Student: Which surface of the target does this binder cover?

Tutor: A largely hydrophobic helical face, edged with polar residues, on the S23 ribosomal protein from an unclassified Parcubacteria group organism. The structures, and every verdict on whether binding rises, falls or holds, are computed rather than measured.

Student: Here is the target: MWLNILPHFPKLTRYSLGEKINLSFIELAELILTAGFASREMKLPIIQKACLKLDVLKFFMRLAWELKAIDNKKFAPISAPLVEVGKMLGGWQKQLTKNSSY

And the 92-residue minibinder, our first baseline: MSEKKRKDELNKILIQQLKPEKRIAEPLKKRIKSGDVGDDKPFRGLLMAFSSALYNFVEAIFIDDVDDEELKKEAKELLKLLKEVLKLLKKQ

Suppose Asp65Tyr were introduced into the binder. What would happen to its binding?

Tutor: Probably little change, so the baseline stays. This loop aspartate forms a salt bridge with target Arg14. Tyrosine instead hydrogen-bonds to that arginine and rests against it, apparently an even trade.

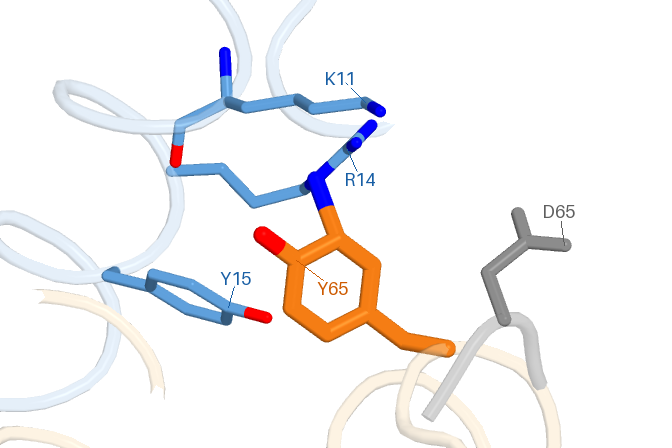
Asp65Tyr, with the old side chain gray, the new one orange, and target Lys11, Arg14 and Tyr15 blue. The close-ups each come from a single predicted structure, whose polar contacts are dashed; the discussion ignores those that don't recur across predictions.

Student: Would you expect Gln17Lys/Leu18Phe/Val66Ala to loosen the binder's hold?

Tutor: Yes, the predicted hold loosens. In the binder's first helix, Phe18 reaches target Ile26, but Glu21 loses it, and Leu10 leaves target Tyr15 and Glu19. Binder positions 17 and 66 also give up faint contacts. No single substitution can be blamed.

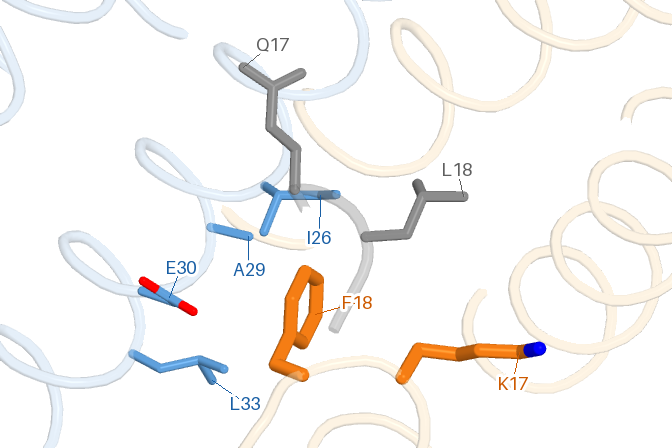
Gln17Lys/Leu18Phe near target Ile26, Ala29 and Glu30, with the old binder overlaid on the new pose.

Student: Could Leu46Met/Ala49Glu/Ile61Leu weaken the interaction?

Tutor: Unlikely; predicted binding stays similar. All three lie in the binder's second helix. Methionine, also hydrophobic, keeps leucine's contacts with target Ile32, Val85, Met88, Leu89 and Trp92. Glu49 trades target Val85 for Pro81 and Met88, while Leu61 only grazes target Arg14.

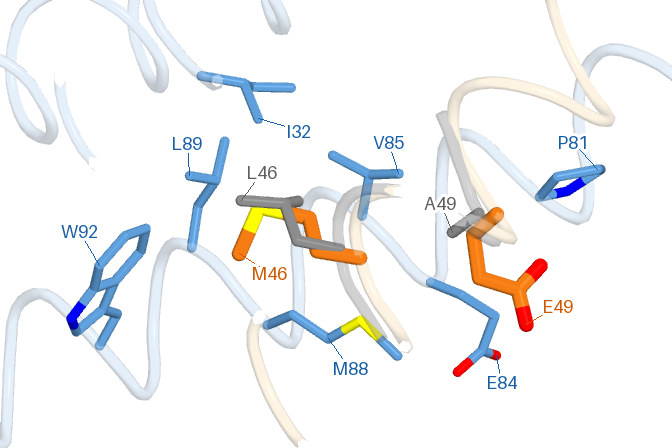
Leu46Met/Ala49Glu beside target Ile32, Glu84, Met88 and Trp92.

Student: Is the Phe50Leu/Phe57Leu/Ala60Asp mutant a weaker or stronger partner?

Tutor: Far weaker by prediction, with no reliable pose to interpret. In the baseline, Phe50 covers target Phe25, Leu28, Ala29 and Ile32; Phe57 meets target Ile21, Phe25 and Ile78, among others; and Ala60 touches target Lys74. Removing both rings may strip away central packing, though the aspartate could contribute.

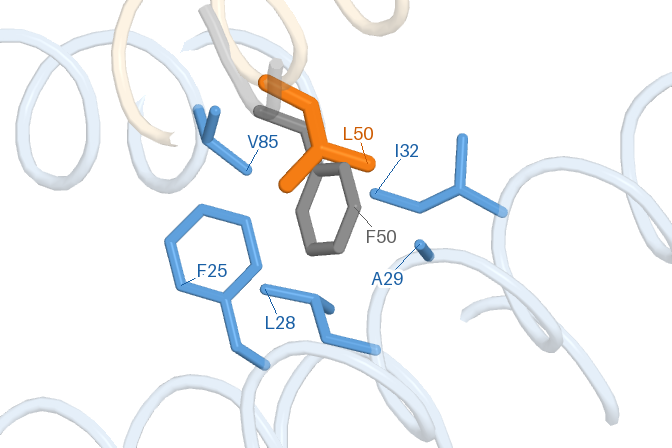
Phe50Leu beside target Phe25, Leu28, Ala29 and Ile32.

Student: What would happen to binding with Arg31Lys?

Tutor: Little change is expected. Either side chain reaches from the first helix to target Phe37, so arginine's particular head group seems dispensable.

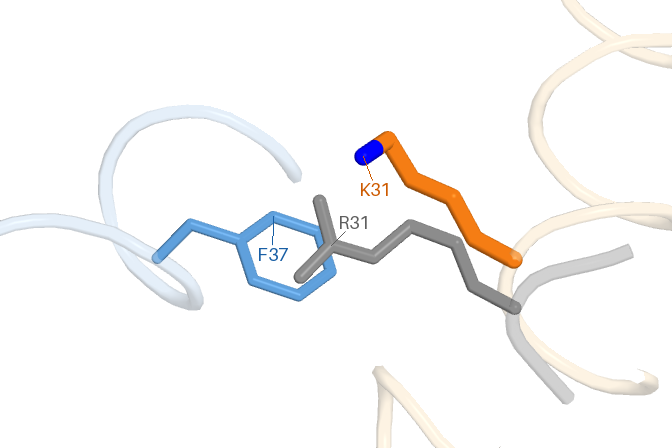
Arg31Lys beside target Phe37.

Student: Would Leu10Glu loosen the hold?

Tutor: No, the modelled hold is about the same. This first-helix position loses target Glu19 but keeps Tyr15, perhaps because glutamate's carbon stem can still lie against the ring.

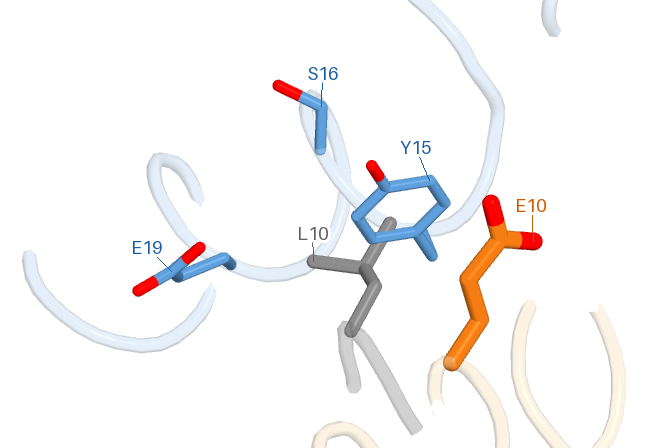
Leu10Glu beside target Tyr15, Ser16 and Glu19.

Student: Could Glu21Asp/Phe43Thr/Leu46Val weaken the interaction?

Tutor: Yes, it is predicted to weaken greatly. In the second helix, Thr43 loses the ring's contacts with target Ile32 and Phe37, and Val46 no longer reaches target Val85. Asp21 still touches target Ile26. Lost hydrophobic coverage is a plausible cause, but the substitutions aren't separated.

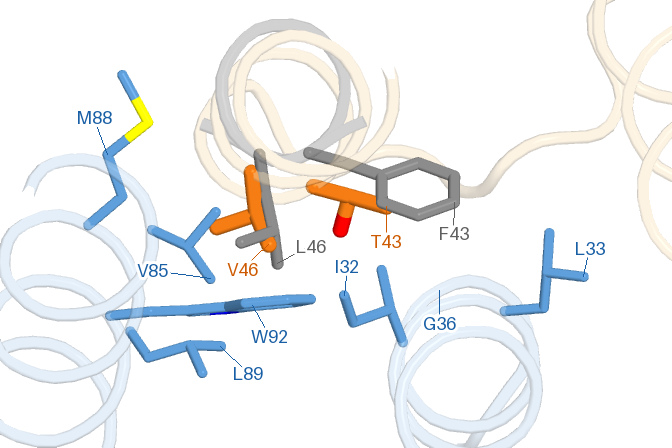
Phe43Thr/Leu46Val beside target Ile32, Gly36, Val85 and Trp92.

Student: Is Ile24Trp/Leu46Phe/Phe50Met a weaker or stronger partner?

Tutor: Much weaker, the prediction suggests, and the contacts don't explain it well. All three positions keep their partners, including target Ala29 and Leu33 for Trp24. The binder's Leu28 does lose target Leu33, so added bulk may disturb the fit.

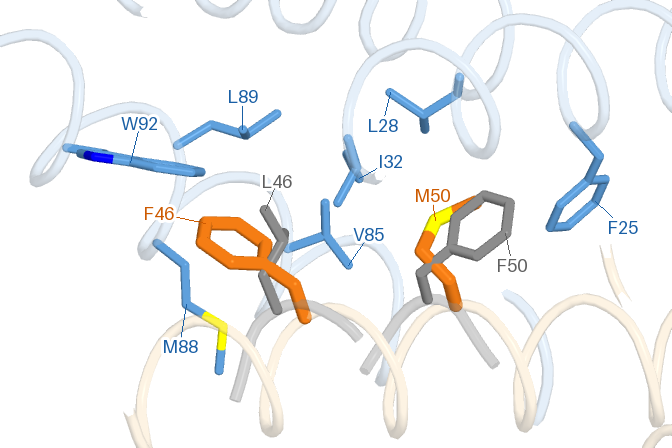
Leu46Phe/Phe50Met beside target Phe25, Ile32, Val85 and Trp92.

Student: Suppose the binder carried Gln17Lys/Phe43Thr/Ala53Phe. What then?

Tutor: Predicted binding falls sharply, and the pose is too uncertain to read. The baseline's small Ala53 sits against target Phe25, Pro81 and Leu82, where a ring may not fit. Losing binder Phe43 is another suspect.

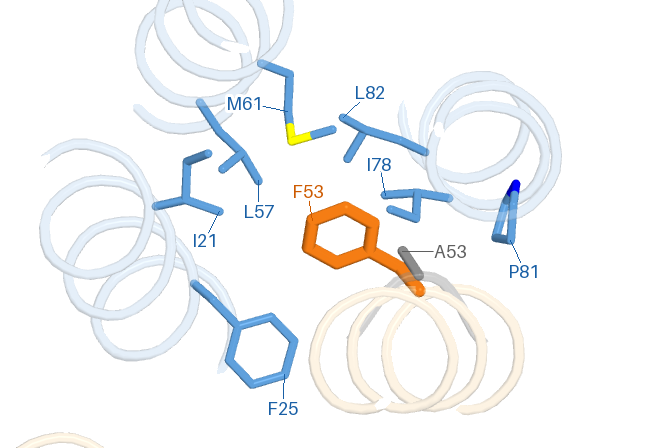
Ala53Phe beside target Phe25, Ile78, Pro81 and Leu82.

Student: Would you expect Leu54Arg to loosen the hold?

Tutor: No, it is predicted to tighten it. Leucine, in the second helix, touches target Phe25. Arginine keeps that contact and adds a hydrogen bond to target Asn22. Its long stem and polar tip seem suited to this boundary between oily and polar surface. This mutant replaces the starting design as the baseline.

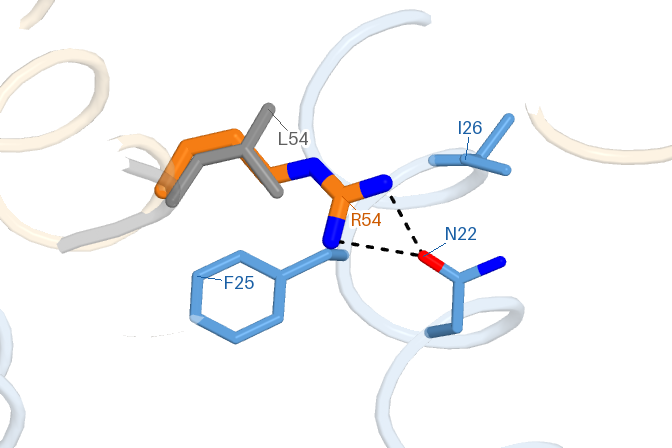
Leu54Arg beside target Asn22, Phe25 and Ile26.

Student: Could Arg6Gln/Phe50Leu/Asp64Glu weaken the interaction?

Tutor: Yes, computed binding weakens. Leu50 falls short of target Ile32, which phenylalanine reaches, and Gln6 loses a glancing contact with target Leu12. Glu64, in the loop, gains a salt bridge to target Lys74 and a backbone hydrogen bond to target Arg14, seemingly too little to compensate.

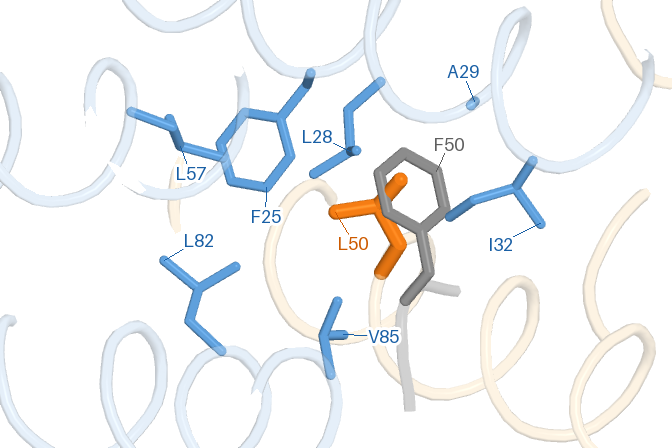
Phe50Leu amid target Phe25, Leu28, Ile32 and Val85.

Student: Is Gly38Glu a weaker or stronger partner?

Tutor: Neither, by prediction. This loop position makes no lasting contact with the target as either residue.

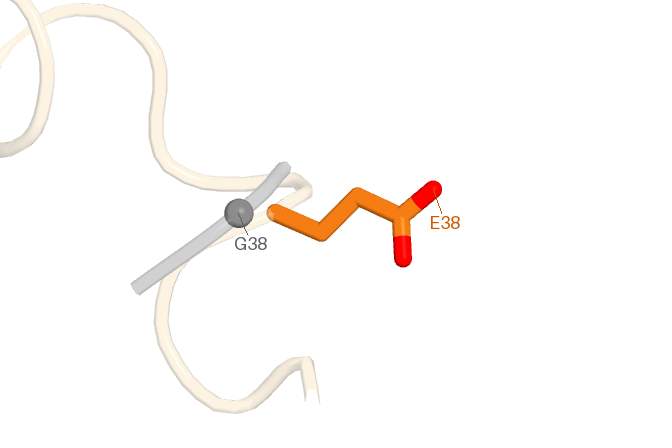
Gly38Glu, with no target residue close enough to draw.

Student: Suppose Arg6Glu were introduced. How would binding respond?

Tutor: Probably with little change. Arginine only brushes target Leu12, whereas glutamate lies against target Lys11 and Tyr15. The added contact brings no clear predicted benefit, so it isn't kept.

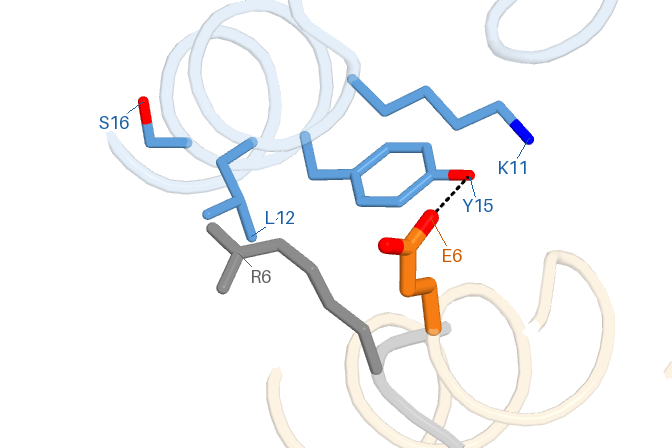
Arg6Glu beside target Lys11, Leu12 and Tyr15.

Student: Would Leu46Arg/Leu47Met/Asn56His loosen the hold?

Tutor: Yes, a large loss is predicted. Arg46 keeps target Met88 and Trp92 but loses Ile32, Val85 and Leu89, an oily patch that presumably disfavors charge. His56 lacks asparagine's hydrogen bond to the backbone of target Pro77. Either loss could matter, despite Met47 settling against target Ile32.

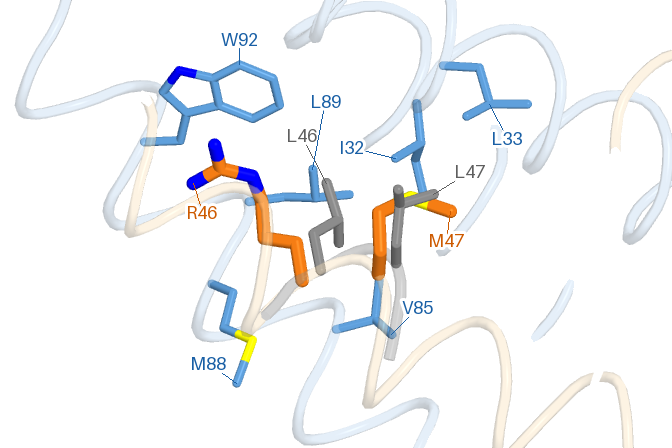
Leu46Arg/Leu47Met beside target Ile32, Val85, Leu89 and Trp92.

Student: Could Pro27Val/Ser34Lys/Leu46Ala weaken the interaction?

Tutor: Unlikely; it is expected to strengthen it. Ala46 retains only target Trp92, but the binder's neighboring Leu47 now engages target Ile32 and Leu33, perhaps because the helix can settle differently. Binder positions 27 and 34 make no consistent target contact before or after, though replacing proline may steady the first helix. The credit can't be divided, and all three join the baseline.

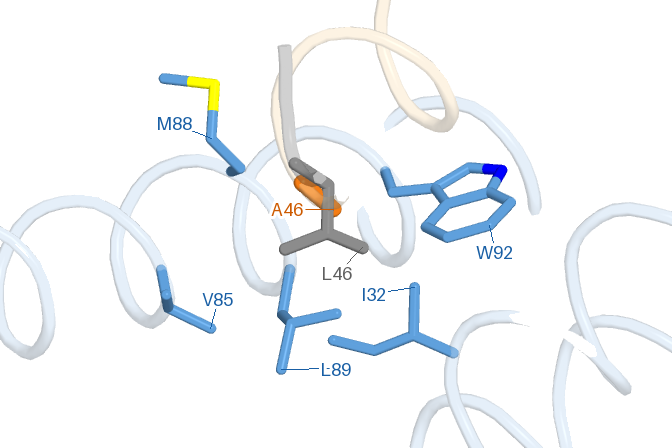
Leu46Ala beside target Ile32, Val85, Met88 and Trp92.

Student: Is Phe43Leu a weaker or stronger partner?

Tutor: Weaker, it appears from the prediction. Leucine keeps target Gly36, Phe37 and Trp92 but loses Ile32 and Leu33. As a lone substitution, it suggests that the ring's reach matters beyond simply being hydrophobic. Phenylalanine stays.

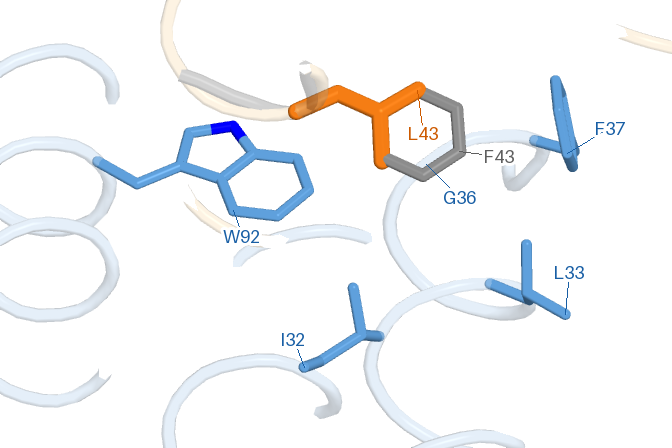
Phe43Leu beside target Ile32, Leu33, Phe37 and Trp92.

Student: Which design comes out best overall?

Tutor: The one carrying Pro27Val/Ser34Lys/Leu46Ala/Leu54Arg. It is predicted to bind far better than the start, with a confidently modelled interface: MSEKKRKDELNKILIQQLKPEKRIAEVLKKRIKKGDVGDDKPFRGALMAFSSARYNFVEAIFIDDVDDEELKKEAKELLKLLKEVLKLLKKQ

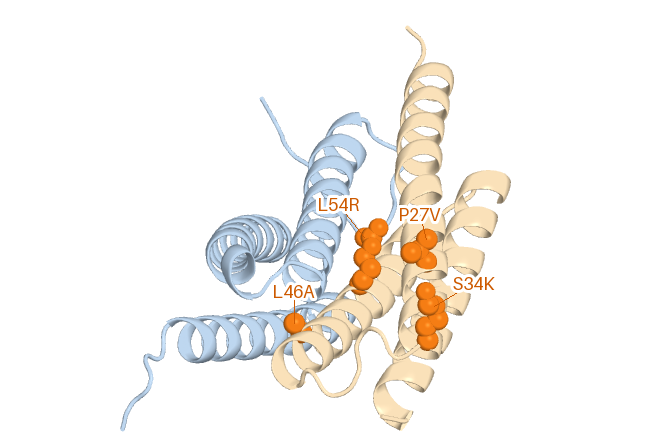
The final complex, with the target pale blue, the binder pale orange, and the side chains of Pro27Val/Ser34Lys/Leu46Ala/Leu54Arg as orange spheres.

Student: So what does this target want from a binder?

Tutor: The predictions favor a helix laying aromatic rings along the hydrophobic face: Phe43 by target Ile32, Phe37 and Trp92, Phe50 between target Phe25 and Ile32, and Phe57 by target Ile21 and Ile78. Of these, only Phe43 is tested alone. They also favor Arg54, which both covers target Phe25 and hydrogen-bonds to target Asn22.

Less directly, the combined mutants support keeping binder position 53 small and Asn56 bonded to the target's backbone. Binder position 46 accepts leucine, methionine or alanine, with alanine in the best design, although valine and phenylalanine appear in mutants that fare badly. Avoid shrinking the rings, crowding position 53 or placing charge at 46. Peripheral binder positions 6, 10, 31, 38 and 65 tolerate the single substitutions tried, with little predicted effect on binding.